A nanobody against DNA gyrase subunit A

Let us begin with a glutamine. It sat on a helix of our target, DNA gyrase subunit A from Streptomyces, and all three binding loops of the starting nanobody reached it. Every structure you will hear about was predicted, and every outcome came from comparing computed interfaces, with nothing measured at the bench.

The target, possibly a single domain of the protein: MNDSTRSLRQRLHVLDGLLLAIERRHELVDIVSGCESTDMAVHRITARFGVTEPAARVLLDMQFRRLLPQEVDKLRQEAAQLRATLDP

The starting nanobody: QVQLQESGGGLVQAGGSLRLSCAASGISISTLIAAWYRQTPGKQRERIAIILSSGVIDYVDSVKGRFTISRDDAKNTMYLQMNSLIPEDTAVYYCNLKLARRGGSENFWGRGTQVTVSS

Backbone model:
């Protein structure tokens, strides 16, 4: 796997994490609101959603505007294009 | 019918620049994945640059900082600006458009343009 492919796979991982978090947004809110620190929140997000720590930080910082249907559609389209690119 | 036409290839001295163009007809590039590939004899075709419809761009390490992919949706054309060329860049360059679909993808290829970099 070359460096270019690794970067695209990392981006896809983050996008899939965002889409999962949007789907299970109540779980995300419950986790974060029960944490006393950023580090605790990152740890619990990684465990619950099965994502890397960098991806968990993206999920923690997700803007509510990403819940808009047109924003979700943009995320889905980009994830689909990344999958098509990575699946020869 | 979808057609891709590459142009801009040729012979250039090391350190020089070339700009490749890929004009598309029969399909709009604005919603597609666009990429440049290159191939030397006896080797597999290598994707060297990609631009998603979202504007996300990626390059292989060997061309980062020297090559720039771009597109002009109004002209239905994508480009590869190649600077600081070295003899190792000698190859046939192909443009590629990919339509992402549920359960697969459809690829469209140009016939290629030769780039030769002399030392």
């Amino acid at each position: 796997m070359n460096d270019s492919t690794r970067s695209l796979r990392q981006r896809l991982h983050v996008l899939d994490g965002l889409l999962l978090a949007i789907e299970r947004r109540h779980e995300l809110v419950d986790i974060v609101s029960g944490c006393e620190s950023t580090d605790m929140a990152v740890h619990r997000i990684t465990a619950r959603f099965g994502v890397t720590e960098p991806a968990a930080r993206v999920l923690l910082d997700m803007q509510f505007r990403r819940l808009l249907p047109q924003e979700v559609d943009k995320l889905r389209q980009e994830a689909a294009q990344l999958r098509a690119t990575l699946d020869p | 019918q979808v057609q891709l036409q590459e142009s801009g290839g040729g012979l250039v001295q090391a350190g020089g620049s070339l700009r490749l163009s890929c004009a598309a007809s029969g399909i709009s590039i604005s919603t597609l994945i666009a990429a440049w590939y290159r191939q030397t004899p006896g080797k597999q075709r290598e994707r060297i640059a990609i631009i998603l419809s979202s504007g996300v761009i990626d390059y292989v390490d060997s061309v980062k900082g020297r090559f720039t992919i771009s597109r002009d949706d109004a002209k239905n054309t994508m480009y590869l600006q190649m600077n600081s060329l070295i003899p190792e860049d000698t190859a046939v360059y192909y443009c590629n458009l990919k339509l992402a679909r549920r359960g697969g993808s459809e690829n469209f290829w140009g016939r290629g343009t030769q780039v030769t970099v002399s030392s």

Residues are numbered sequentially along each chain, without an antibody numbering scheme. Our glutamine was the target's Gln81. The nanobody's Thr31 and Ser53 hydrogen-bonded to it, while Ile33 and Ala100 lay against it. Nearby on the target were Gln77, Glu78, Leu82, Ala84 and Thr85, and a second helix supplied Asp3, Ser4, Ser7, Leu8 and Arg11. In each round, a script changed the working design, meaning the best nanobody so far, and the variant was compared with it.

Round 1. The first change was I33N, in CDR1, where the isoleucine had rested against the target's Gln81. The variant ranked far worse, and the nanobody could no longer be placed reliably on the target. Asparagine is similar in size but polar, so this spot probably needed a hydrocarbon surface against the glutamine's side chain.

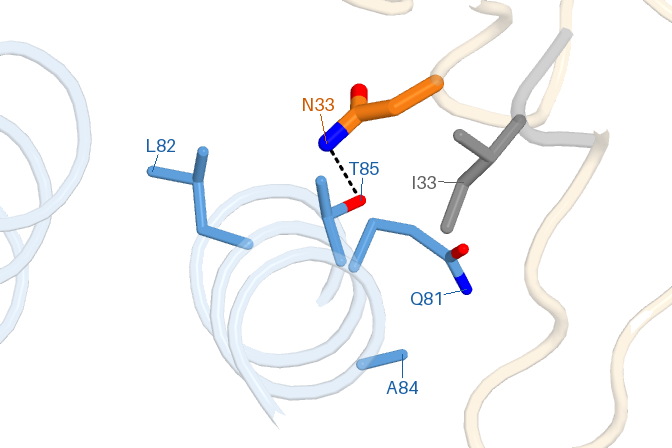
I33N near Gln81, Leu82, Ala84 and Thr85, with the old side chain in gray, the new one in orange and the target's residues in blue. These views use one predicted model apiece and draw its polar contacts as dashes; the text follows the consensus of the predictions, so the two can differ.

Round 2. Next came S105R, in CDR3, at a serine that only grazed the target's Ala84. Predicted binding was about the same. The arginine lay against Ala84 and hydrogen-bonded to the backbone of the target's Asp87, while the nanobody's Asp61 lost its packing against the target's Asp3. Contacts at this rim apparently counted for little, and the serine stayed.

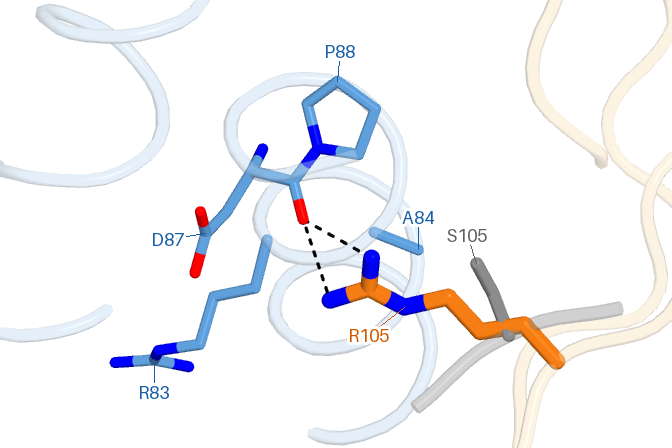
S105R beside the target's Arg83, Ala84, Asp87 and Pro88.

Round 3. I33K/S54N replaced both the isoleucine against the target's Gln81 and a CDR2 serine against its Glu78. This pair was predicted to bind far worse, with no dependable binding arrangement. A charge at the nonpolar position 33 was a plausible cause, in keeping with round 1, but the asparagine may have contributed.

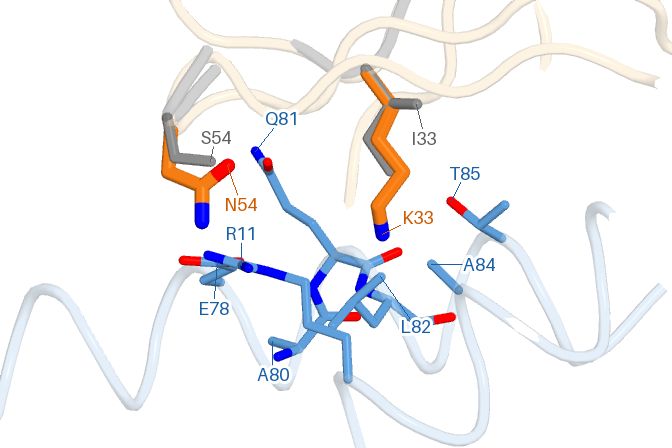
I33K/S54N laid onto the earlier design's pose, near the target's Glu78, Gln81, Leu82 and Thr85.

Round 4. S105G removed the side chain that had brushed the target's Ala84. The ranking hardly moved. Glycine made no lasting contact, although the nanobody's Lys98 gained a hydrogen bond to the backbone of Ala84. Position 105 seemed indifferent to size, and the working design was left alone.

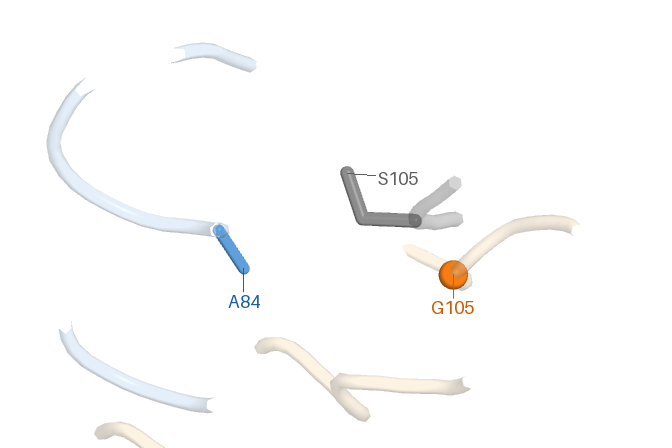
S105G with the target's Ala84.

Round 5. Y59H altered a CDR2 tyrosine that was only just in reach of the target's Ser4. The variant ranked about level and was set aside. Histidine had no regular partner on the target, and presumably the tyrosine's faint contact had been worth little.

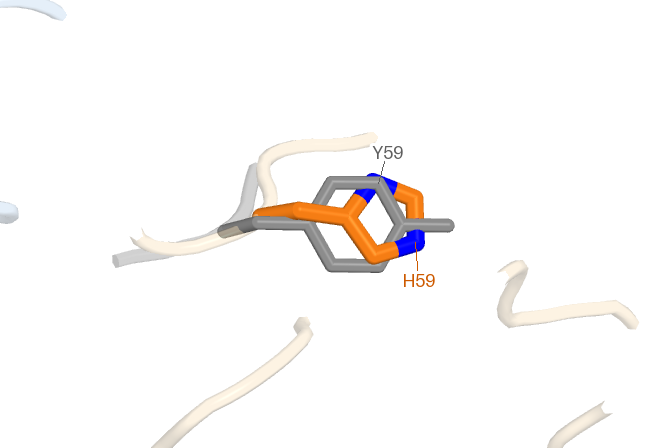
Y59H, with no target residue close enough to be drawn.

Round 6. In I33V/S53L, the isoleucine against the target's Gln81 was shortened, and leucine replaced the CDR2 serine that hydrogen-bonded to both Gln77 and Gln81. Predicted binding was far weaker, and no convincing complex emerged. Leucine has no hydroxyl to offer those amides and takes more room, which could explain the loss, though this round alone could not separate the two changes.

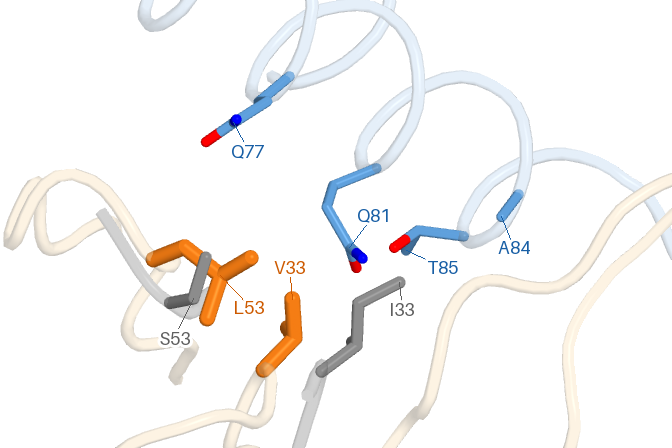
I33V/S53L with the target's Gln77, Gln81, Ala84 and Thr85.

Round 7. K98L exchanged a CDR3 lysine that lay along the target's Ala84. The result ranked far worse, and its position on the target was uncertain. Lysine offers a long, flexible hydrocarbon stem with a charged tip, and the shorter, branched leucine may have lacked either the reach or the polar end.

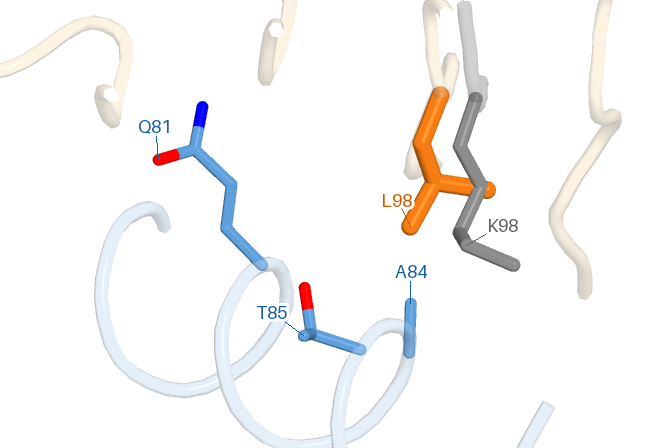
K98L near the target's Gln81, Ala84 and Thr85.

Round 8. D58S/R101L combined changes in two loops. Asp58, in CDR2, had hydrogen-bonded to the target's Ser4 and packed against Ser4 and Leu8, while Arg101, in CDR3, had no consistent contact. The pair ranked better and became the working design. Ser58 kept the hydrogen bond and the Leu8 contact, Leu101 stayed clear of the target, and the nanobody's Ser53 lost its bond to the target's Gln77. A small neutral residue may have sat more comfortably beside Leu8 than a carboxylate, but neither change was tested alone, so neither could take the credit.

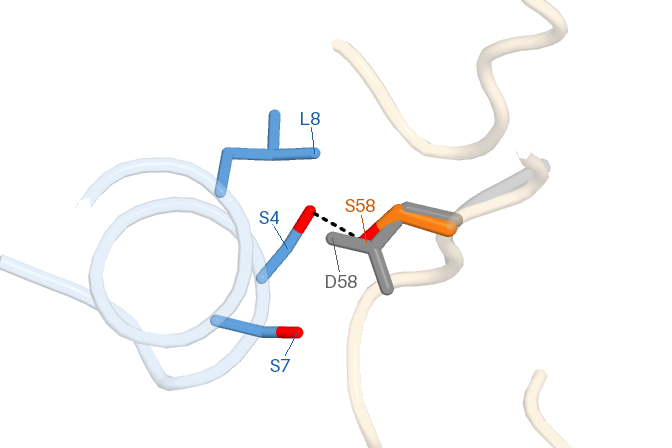
D58S beside the target's Ser4, Ser7 and Leu8.

Round 9. S54R put an arginine in place of the serine resting on the target's Glu78. Predicted binding was weaker, so the serine stayed. You might have expected a salt bridge, but the long side chain lay against the target's Lys74 instead. Repulsion between those positive charges was the likely cost.

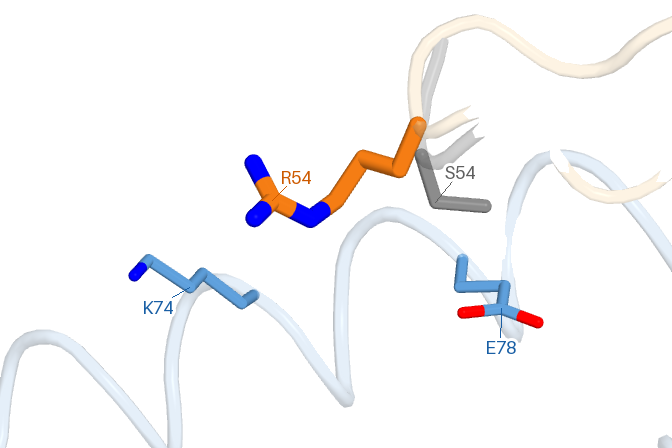
S54R with the target's Lys74 and Glu78.

Round 10. I33V, this time alone, trimmed one carbon from the side chain against the target's Gln81. The nanobody was predicted to bind better, and the valine was carried forward. It still lay on Gln81, and now the nanobody's Ile50 reached the target's Leu8 and its Lys98 reached Thr85. A smaller side chain that remained nonpolar may have let the surfaces settle closer. This also pointed to S53L as the trouble in round 6, although the working design had changed in between.

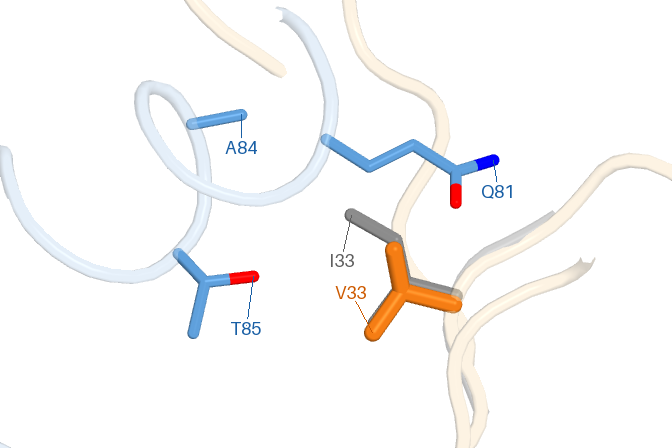
I33V with the target's Gln81, Ala84 and Thr85.

Round 11. L52T/S105Q changed a CDR2 leucine that packed against the target's Glu78 and Leu82, along with the serine at the edge of Ala84. This variant ranked far worse, leaving no trustworthy pose to inspect. Since position 105 had accepted both arginine and glycine, suspicion fell on threonine, probably too short and polar to cover Leu82.

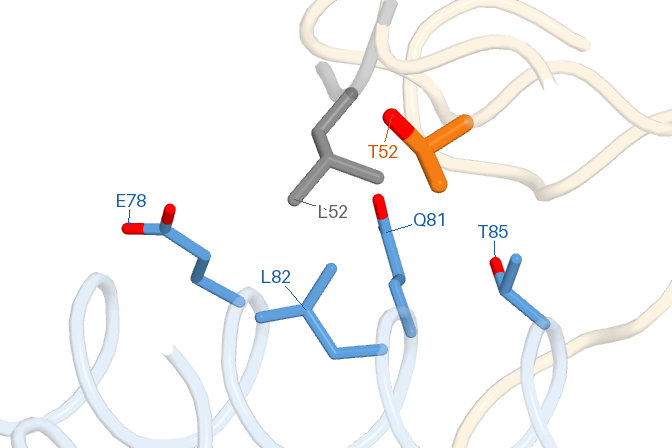
L52T near the target's Glu78, Gln81, Leu82 and Thr85.

Round 12. V56W placed a tryptophan in CDR2, where valine had touched the target's Arg11. Predicted binding was far stronger, and this became the working design. The indole packed against both Arg11 and Leu8. The nanobody's Asp61 gained a backbone hydrogen bond to the target's Asp3, while Ser58 gave up its bond to Ser4 and its packing on Leu8. A broad aromatic ring suits both a leucine and the long side chain of an arginine, and it likely covered surface that valine could not reach.

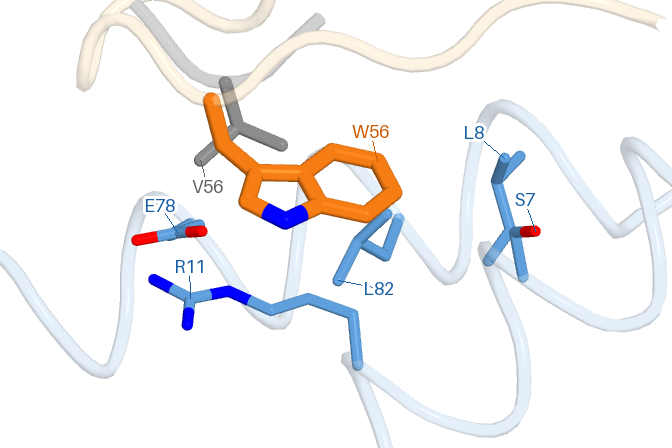
V56W among the target's Ser7, Leu8, Arg11, Glu78 and Leu82.

Round 13. L32I/S58Y changed two residues in light contact, Leu32 of CDR1 with the target's Gln81 and Ser58 with its Ser7 and Leu8. Together they ranked far worse. Ile32 still only skimmed Gln81, and Tyr58 packed against Ser4 and Ser7. The nanobody's Ser53 regained its bond to the target's Gln77, but Ile50 came off Leu8, and Asp61 lost both its hydrogen bond and its packing with Asp3. The ring may have wedged this end of the interface apart, though L32I could not be excluded.

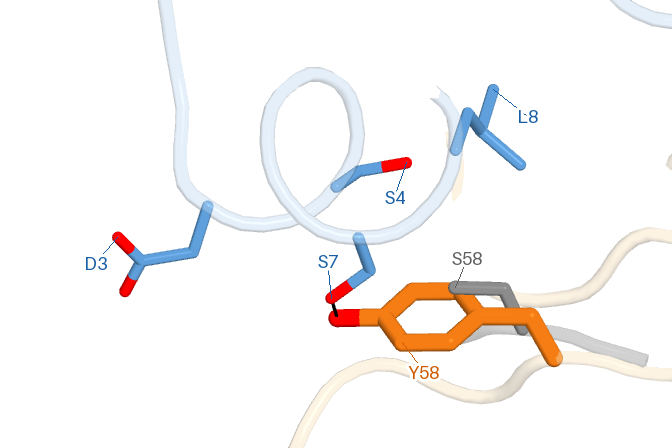
S58Y with the target's Asp3, Ser4, Ser7 and Leu8.

Round 14. T31S/L52H replaced the CDR1 threonine whose backbone hydrogen-bonded to the target's Gln81 and the leucine against its Glu78 and Leu82. The variant was predicted to bind far worse and found no credible placement. Serine could in principle make the same backbone bond, so a polar histidine facing Leu82 was the likelier problem, though it was not tested separately.

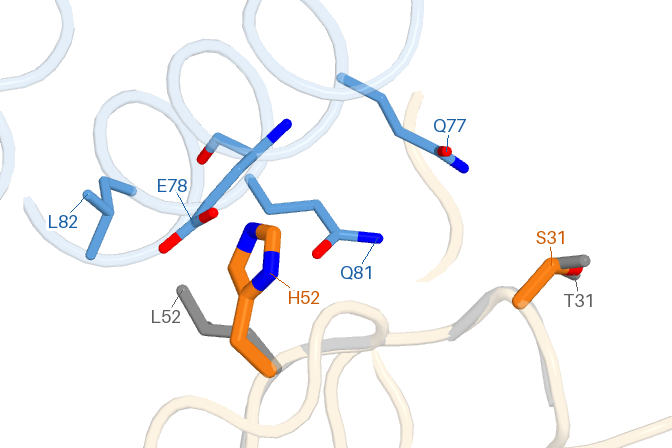
T31S/L52H laid onto the earlier design's pose, with the target's Gln77, Glu78, Gln81 and Leu82.

Round 15. S28T added a methyl group to a CDR1 serine with no lasting hold on the target. Predicted binding was essentially unchanged. The threonine found no partner either, as one might expect away from the interface, and it was not kept.

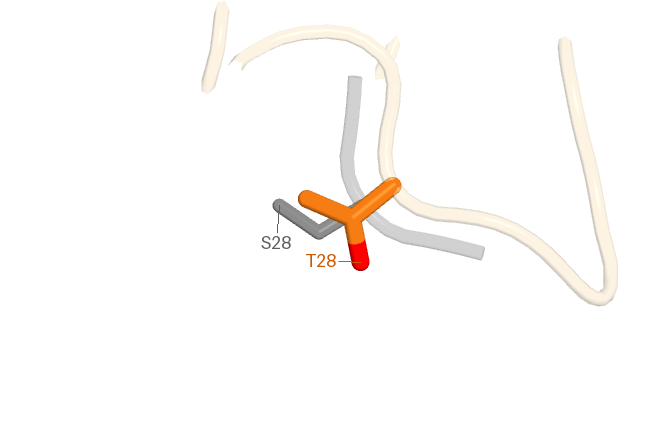
S28T, with no target residue near enough to be shown.

Round 16. I29L moved the branch point of the neighbouring CDR1 side chain, which also lacked a regular target contact. The two designs ranked alike, and isoleucine remained. Leucine likewise stayed off the target, so the swap probably left the binding surface as it was.

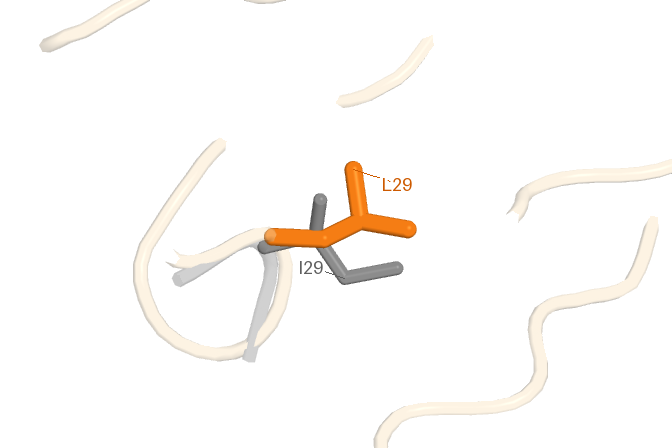
I29L, with no target residue within drawing range.

Round 17. L52F enlarged the leucine against the target's Glu78 and Leu82. The variant ranked about the same and was not adopted. Phenylalanine touched the target's Leu8, Gln81 and Leu82, while the nanobody's Ile50 lost Leu8, so one contact may simply have been traded for another. Set beside the threonine and histidine variants, this suggested that position 52 needed nonpolar bulk, whether aliphatic or aromatic.

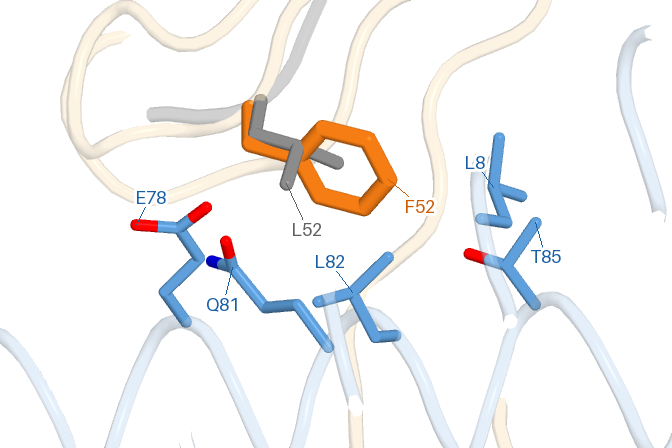
L52F among the target's Leu8, Glu78, Gln81, Leu82 and Thr85.

Round 18. S58F put a phenylalanine where serine had lightly touched the target's Ser7 and Leu8. Predicted binding was far weaker. The ring packed against the target's Asp3, Ser4 and Ser7, but the nanobody's Ile50 again left Leu8, and Asp61 lost its packing on Asp3. With this change standing alone, crowding at position 58 became the likely explanation for round 13 as well.

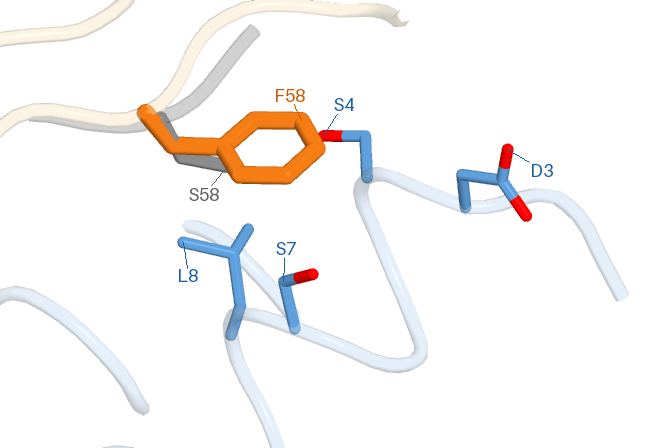
S58F with the target's Asp3, Ser4, Ser7 and Leu8.

The best design overall was therefore the one from round 12, carrying I33V/V56W/D58S/R101L. It ranked far better than the starting nanobody, and its interface was predicted with confidence.

Its sequence: QVQLQESGGGLVQAGGSLRLSCAASGISISTLVAAWYRQTPGKQRERIAIILSSGWISYVDSVKGRFTISRDDAKNTMYLQMNSLIPEDTAVYYCNLKLALRGGSENFWGRGTQVTVSS

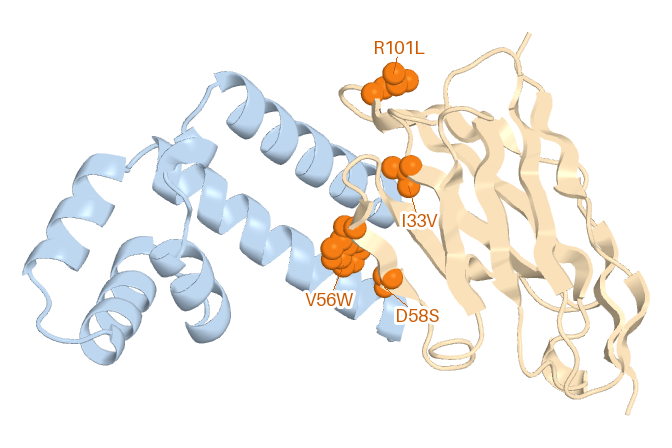
The whole final complex, with the target in pale blue, the nanobody in pale orange and the side chains that differ from the start as orange spheres.

So what did this target want from a binder? Around its Gln81, the predictions favored hydrogen bonds from the nanobody's Ser53 and the backbone of Thr31, with compact nonpolar packing from Val33 and Ala100. Over the target's Leu8, Arg11 and Leu82, they favored hydrophobic cover: leucine or phenylalanine at position 52 and, for the clearest single gain, tryptophan at 56. Ile50 spanned the target's Leu8 and Thr85, and Lys98 lay along its Ala84 and Thr85.

At the edges, the predictions favored small side chains, with the nanobody's Ser54 hydrogen-bonding to the target's Glu78 and Ser58 leaving room beside the first helix. There the framework joined in, as Arg47 bonded to the target's Ser4, and Val60 and Asp61 met its Asp3, despite the like charges of the two aspartates.

The changes to avoid were asparagine at 33, arginine at 54, leucine at 98 and aromatic rings at 58. Paired changes also argued, less firmly, against lysine at 33, polar residues at 52 and leucine at 53. The substitutions tried alone at 28, 29, 59 and 105 made little difference to predicted binding.